# Editing a minibinder against a DC1 domain-containing protein

The target is a DC1 domain-containing protein from Fagaceae, the beech family; the sequence may be one domain of it. Its site combines a hydrophobic helix face with neighbouring strands and charged loops. The starting binder, 76 residues long, meets it mainly through helices 1 and 2.

Target sequence: MSKITEMQHSSHKHQLKLMCVKKSNYQCAGCKEPGLGSCYQCNKKKCGFHLHEECALASASGSITHPFFKNCHFIFHDDEPQSDTILLCVACGKNVQGFMYKSSSNKAHVLHPCCLKLPHNKTNDEGVNVNLRKNLSLTSRCQICQSRKISKEINGWAYVSNCGKHHYHVACVKKLIFNNLNIVQVLDPTDGGESNNSNLTLQVLQC

Starting binder: SEEKARRLLKAIKELLIAAQIIYGPDGAKVVAIEAVRQVAESRGVSLSEEEIERYASELYKNGRPFNEEPLREILQ

Modelled complex:
């Protein structure tokens, strides 16, 4: 079905249009996470309001299920969390700072809308089929961070290819893309000397 | 060196593949543009915004495999 091309969203007083940000990332005003490419953007000039597609459409749904969680549904919350509350997204491990889905059965289980809506299966342009996993298998390590889990608290969702050659955390890819790192220096650490983030990047290069 | 160039190109390819999966082709294109810009900067190659976009479109096109030749040209 065709996407909604224009909408009024309760988080903003002006009409939003489905657009593509072509040259840079953007920050979603809903979940506060960065995004790439497609978004709903304010139609007024000089207004910098953006929403992820997933965040803009989440307010319309309100409640949803997810295959990783069989006995619950997720309730959409568009209010900001209390500043002294730590709620870690179970997919990416980042503290939730805006729009989220919260589990009906376990209040510690929260997800960014963009994380909840991650594709479950996809074939990339190289012909490789990948599947979303709730965690890496006990014997598998992320190609980027070389760990099974993204932190002590959170396993982190991951993509695993059918051929077994590709296995990485969603969070680790996001860190490479959005942490304001020089892609060349981060991906080729011998070119400019040492960086505090070189360990993560070197692990990617070694895969 | 040739080995360093090969490793960098492989890492950029893997990043673009992951970006396409997570953010779709429009998101992968943004990463491709940034990769071209930064590779050119690392080699002291001056590219206009139009040239950067052309190289990025050659590097990554939705529905086609990664084409490393634009980056190899800059890395020479």

All structures and changes in binding here are computed, and none has been checked by measurement. Each candidate is made from, and compared with, the reference, meaning the best design so far. Edits always name binder residues, and the partners they touch belong to the target.

1. Does Ile22Val + Tyr23Phe + Gln38Tyr improve recognition of the target? Binder Ile22 and Tyr23 cover the target helix from Val170 to Phe178, and Gln38 hydrogen-bonds to the backbone of target Ile183. Prediction: no; recognition is about the same, and the reference stays. Phe23 keeps the tyrosine's partners, Val22 rests on target Val173 and Lys174, and Tyr38 bonds to target Asp188. The exchanged contacts may balance out.

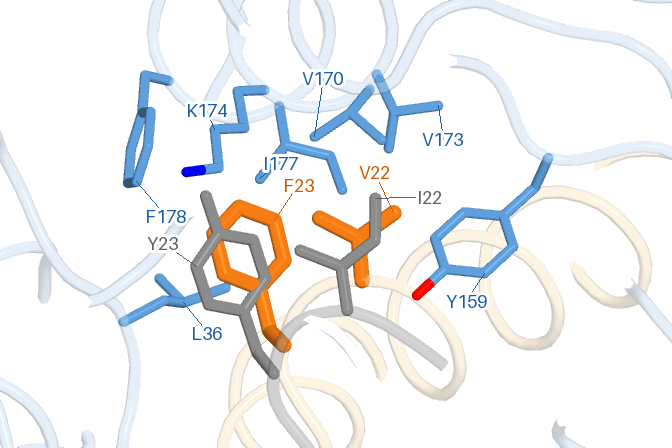
Tyr23Phe and Ile22Val near target Leu36, Val173 and Phe178, with old side chains gray, new ones orange and target residues blue. Throughout, dashed lines are the polar contacts of just the one model drawn; the text counts only contacts that most of the models share.

2. Is the Lys10Tyr + Val30Glu + Val39Tyr candidate predicted to bind more strongly? Binder Val30, on helix 2, lies against target Lys22, Ser24 and Leu36; the other two hardly reach the target. Prediction: no, it appears to bind far more weakly and is dropped. Glu30 and Tyr39 only graze the surface, and Tyr10 has no lasting partner. Lost hydrophobic packing at position 30 is a plausible cause.

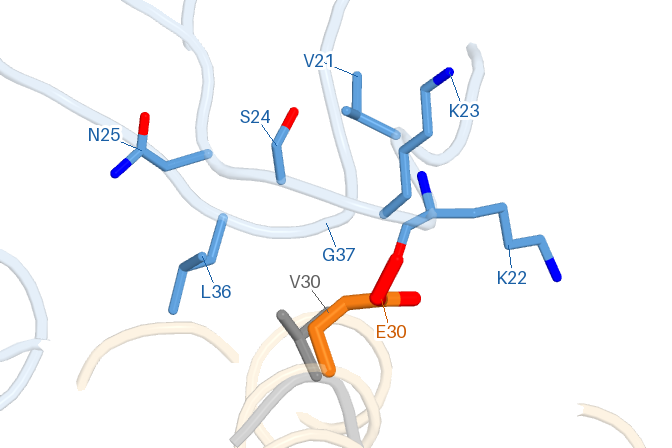
Val30Glu near target Lys22, Ser24 and Leu36.

3. Is binding stronger or weaker with Ala18Tyr + Gln38Leu? Binder Ala18, on helix 1, touches target Tyr168 and Val173, while Gln38 bonds to the Ile183 backbone. Prediction: neither; about equal, so the reference stays. Tyr18 also reaches target Tyr159 and His166, while Leu38 meets Val184 without a hydrogen bond. The added packing may offset that loss.

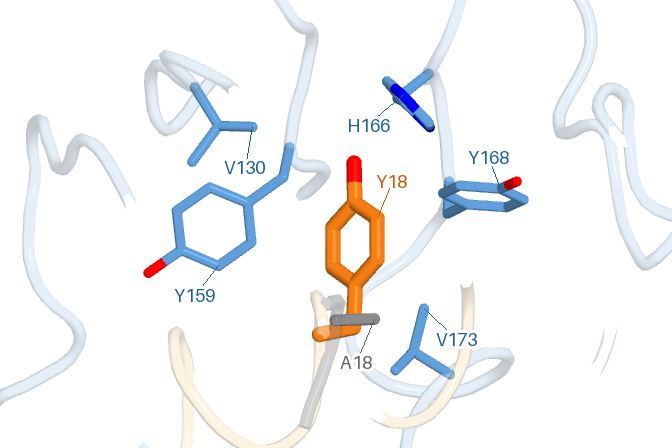
Ala18Tyr among target Tyr159, His166, Tyr168 and Val173.

4. Does Leu15Met + Arg64Lys improve recognition? Binder Leu15, on helix 1, sits on target Leu176 and Ile177, and loop residue Arg64 brushes Asp125. Prediction: no, recognition worsens, and the edits are dropped. Met15 trades target Leu176 for Asn180, while Lys64 remains peripheral. Branched leucine may fit this hydrophobic patch better than flexible methionine.

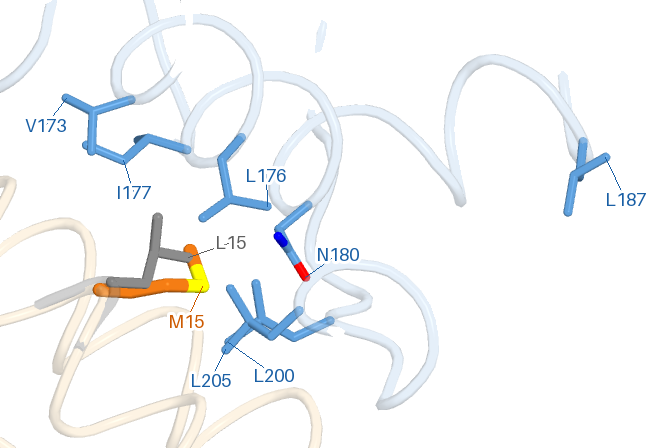
Leu15Met beside target Leu176, Ile177 and Asn180.

5. Is the Ala11Lys + Glu14Thr candidate predicted to bind more strongly? On binder helix 1, Ala11 touches target Leu187 and Leu205, and Glu14 hydrogen-bonds to His166. Prediction: yes, it appears to bind more strongly and becomes the reference. The binder shifts, bringing both new residues against target Leu202. Thr14 also contacts Leu205 and bonds to Gln206 and the Leu202 backbone. Its methyl and hydroxyl groups probably suit this mixed surface, though neither edit is tested alone.

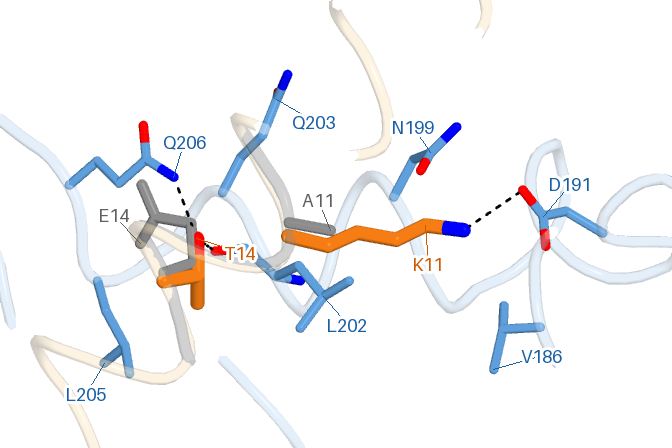
Ala11Lys and Glu14Thr near target Leu202, Leu205 and Gln206, with the old binder laid onto the new pose.

6. Is binding stronger or weaker with Lys10Arg + Tyr23Phe + Val39Ile? Binder Lys10 bonds through its backbone to target Gln206, Tyr23 contacts Leu36, Ile177 and Phe178, and Val39 skims Val184. Prediction: far weaker, so the reference stays. Phe23 keeps those partners and Ile39 stays marginal, but the binder moves, and positions 10, 13 and 14 lose contacts with target Gln206. Why such mild edits move it is unclear.

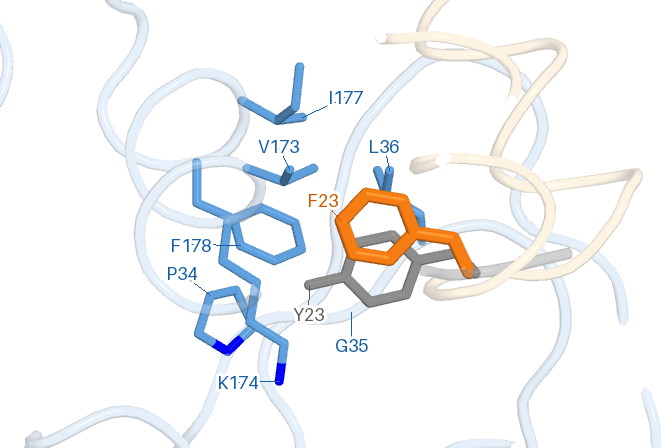
Tyr23Phe near target Leu36, Ile177 and Phe178.

7. Does Lys10Phe + Lys13Arg + Ile22Asp improve recognition? Both binder lysines contact target Gln206, Lys13 forms a salt bridge with Glu126, and Ile22 lies on Val173, Lys174 and Ile177. Prediction: no, recognition worsens greatly, and nothing is kept. Phe10 and Arg13 preserve the lysines' interactions, but Asp22 retains only Ile177. Placing a carboxylate against this largely hydrophobic face is probably costly.

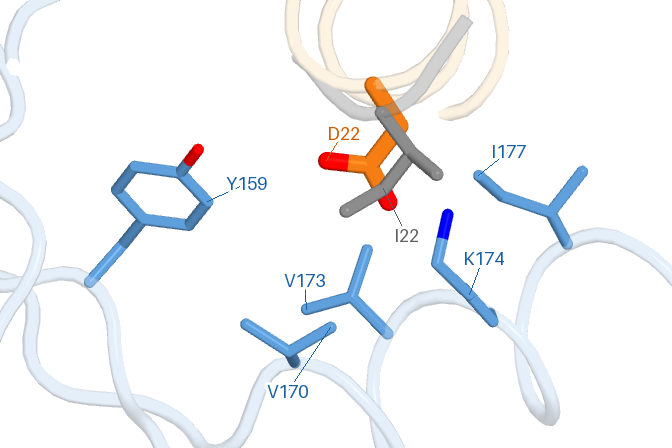
Ile22Asp facing target Val173, Lys174 and Ile177.

8. Is the Asp26Asn + Asn62His candidate predicted to bind more strongly? Binder Asp26, on helix 2, meets target Cys20 and Ser38, and loop residue Asn62 grazes Asp125. Prediction: no, it appears comparable, and the reference stays. Asn26 hydrogen-bonds to Ser38, and His62 to Asp125. These bonds may do little more than replace bonds to water.

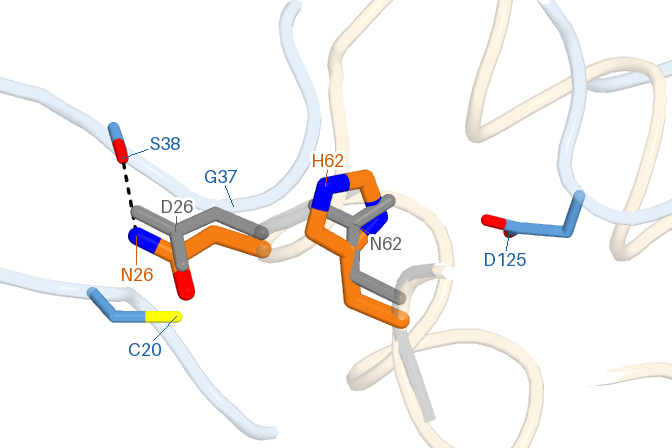
Asp26Asn and Asn62His with target Cys20, Ser38 and Asp125.

9. Is binding stronger or weaker with Thr14Met + Ser42Gln? Binder Thr14 bonds to target Leu202 and Gln206, while Ser42, on helix 2, just reaches Val184. Prediction: neither; about equal, so neither edit is kept. Met14 contacts target Leu176, Leu202, Leu205 and Gln206, and Gln42 settles on Val184. Broader packing may compensate for the lost hydrogen bonds.

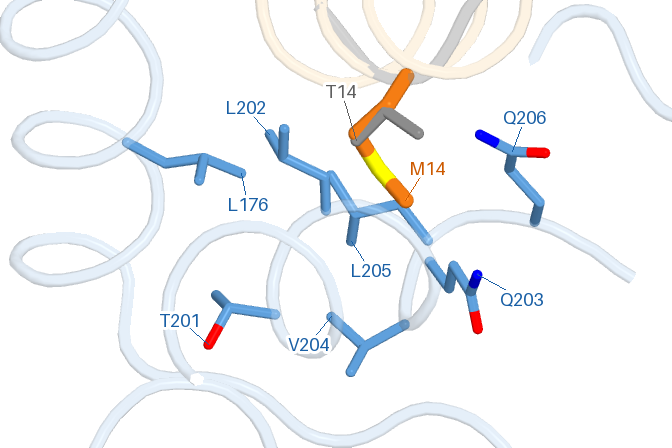
Thr14Met among target Leu176, Leu202, Leu205 and Gln206.

10. Does Ile21Leu + Tyr23Phe + Arg64Lys improve recognition? Binder Ile21 rests on target Tyr159 and Tyr168, Tyr23 rests on Leu36, Ile177 and Phe178, and Arg64 brushes Asp125. Prediction: yes, recognition improves, and this candidate becomes the reference. Those contacts persist, Leu21 adds a backbone hydrogen bond to target Lys122, and Phe23 also meets Gly35. The end of helix 1 may seat more snugly, but no single edit can be credited.

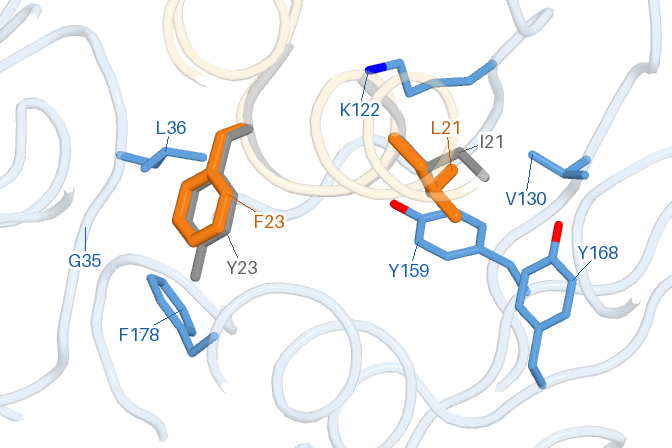
Tyr23Phe and Ile21Leu with target Gly35, Lys122, Tyr159 and Tyr168.

11. Is the Lys11Val + Ile22Tyr + Glu34Tyr candidate predicted to bind more strongly? Binder Lys11 now bonds to the backbone of target Asn182 and Ile183, Ile22 sits by Val173, and Glu34 skims the loop around Lys23. Prediction: no, it appears to bind far more weakly and is dropped. Val11 touches only target Val186, Tyr22 leaves Val173 and reaches Leu118, and Tyr34 bonds to the Ser24 and Asn25 backbone. Losing the lysine's bonds and enlarging position 22 may outweigh the gains.

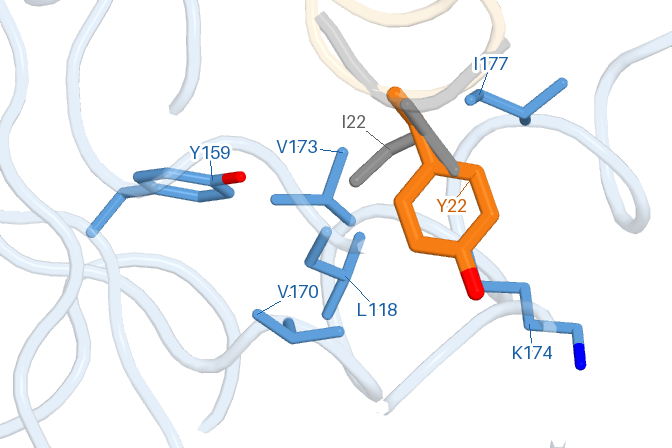
Ile22Tyr near target Leu118, Val170, Val173 and Ile177.

12. Is binding stronger or weaker with Arg7Ser + Ile12Gly + Ile22Tyr? Along binder helix 1, Arg7 grazes target Asn199, Ile12 contacts Ile183, and Ile22 covers Val173, Lys174 and Ile177. Prediction: far weaker, so the reference stays. The binder shifts, Ser7 and Gly12 lack stable partners, and Tyr22 meets target Tyr159, Val170 and Val173. Glycine removes packing and may loosen the helix, while tyrosine may be too bulky.

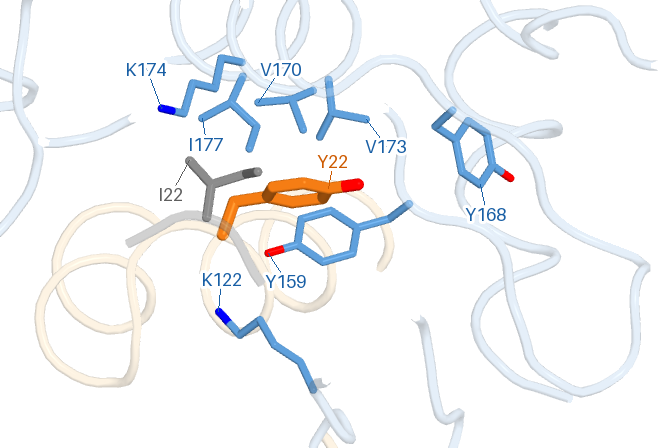
Ile22Tyr near target Tyr159, Val170 and Val173.

13. Does Ile22Leu + Arg37Lys improve recognition? Binder Ile22 lies on target Val173, Lys174 and Ile177, and Arg37, on helix 2, brushes target Lys22 and Lys23. Prediction: no; recognition is essentially unaffected, and the reference stays. Leu22 keeps the same partners and Lys37 remains marginal, suggesting that a similarly sized aliphatic side chain suffices at position 22.

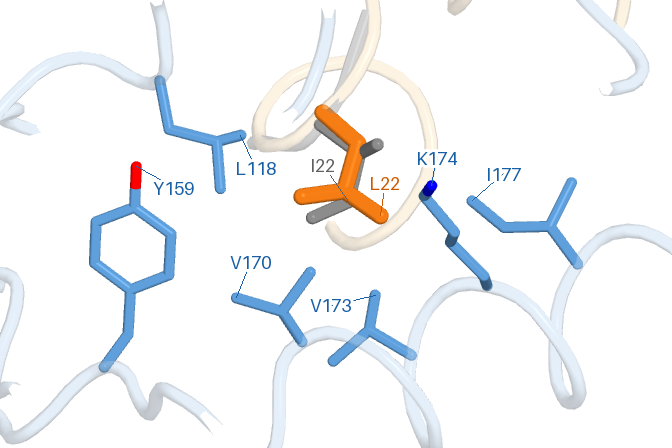
Ile22Leu against target Val173, Lys174 and Ile177.

14. Is the Leu21Ile + Val30Pro candidate predicted to bind more strongly? Binder Leu21 contacts target Lys122, Tyr159 and Tyr168, while Val30 touches target Lys22 and Leu36. Prediction: no, it appears to bind far more weakly and is dropped. In a shifted pose, Ile21 gains target Pro119 and Val130 but loses Tyr168 and the Lys122 hydrogen bond; Pro30 keeps only Leu36. Earlier references accommodate Ile21, so proline distorting helix 2 is the likelier main cause.

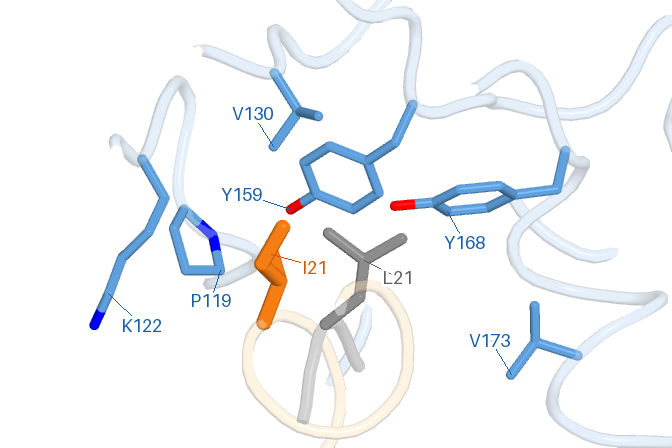
Leu21Ile among target Pro119, Lys122, Val130 and Tyr159.

15. Is binding stronger or weaker with Ala18Ser + Ala35Lys? Binder Ala18 rests on target Ile177, and Ala35, on helix 2, scarcely reaches Ile183. Prediction: weaker, so the reference stays. Both new residues make only glancing contact, and binder Lys11 loses its bond to target Asn182. Polar groups may be poorly suited to these hydrophobic neighbours.

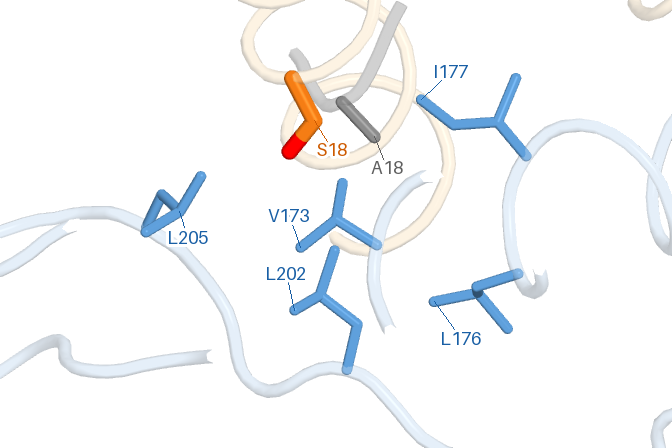
Ala18Ser near target Val173, Ile177, Leu202 and Leu205.

16. Does Ala18Phe + Leu21Glu + Glu53Tyr improve recognition? Binder Ala18 touches target Ile177, Leu21 lies on Tyr159 and Tyr168, and Glu53, on helix 3, forms a salt bridge with target Lys22. Prediction: no, recognition worsens, and the edits are dropped. The binder shifts: Phe18 meets both target tyrosines, Glu21 sits against Lys122, Val130 and Tyr159, and Tyr53 has no steady partner. The lost salt bridge and a partly buried charge may both contribute.

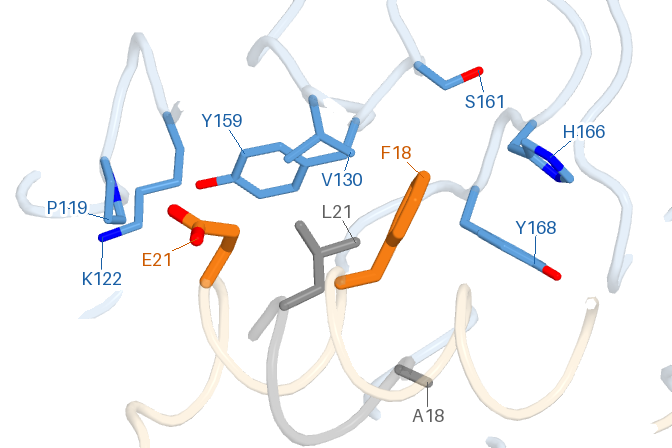
Leu21Glu and Ala18Phe near target Lys122, Val130, Tyr159 and Tyr168.

The best design overall is candidate 10, carrying Ala11Lys + Glu14Thr + Ile21Leu + Tyr23Phe + Arg64Lys. It is predicted to bind far better than the starting binder, and its interface is modelled with confidence.

Final binder: SEEKARRLLKKIKTLLIAAQLIFGPDGAKVVAIEAVRQVAESRGVSLSEEEIERYASELYKNGKPFNEEPLREILQ

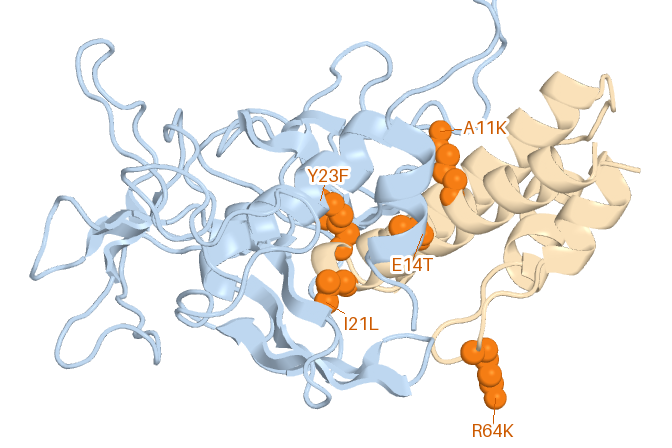
The final complex, with the target pale blue, the binder pale orange and side chains that differ from the start as orange spheres.

The predictions favor an interface carried by binder helix 1. Its earlier part mixes packing with polar bonds: Lys11 to the backbone of target Asn182 and Ile183, Lys13 to Glu126, and Thr14 to Leu202 and Gln206, although methionine at 14 appears comparable. Further along, they favor hydrophobic side chains: Leu15 on target Leu176, Ala18 on Ile177, Leu21 on Tyr159 and Tyr168, a medium aliphatic residue at 22 on Val173, and Phe23 on Leu36 and Phe178. Binder Val30, Gln38 and Glu53 add packing, hydrogen bonds and a salt bridge.

What to avoid is inferred from combined edits. The predictions disfavor candidates with acidic residues at binder positions 21, 22 or 30, tyrosine at 22, serine at 18, or glycine at 12 and proline at 30 within the helices. Extra contacts at the rim bring no clear predicted gain.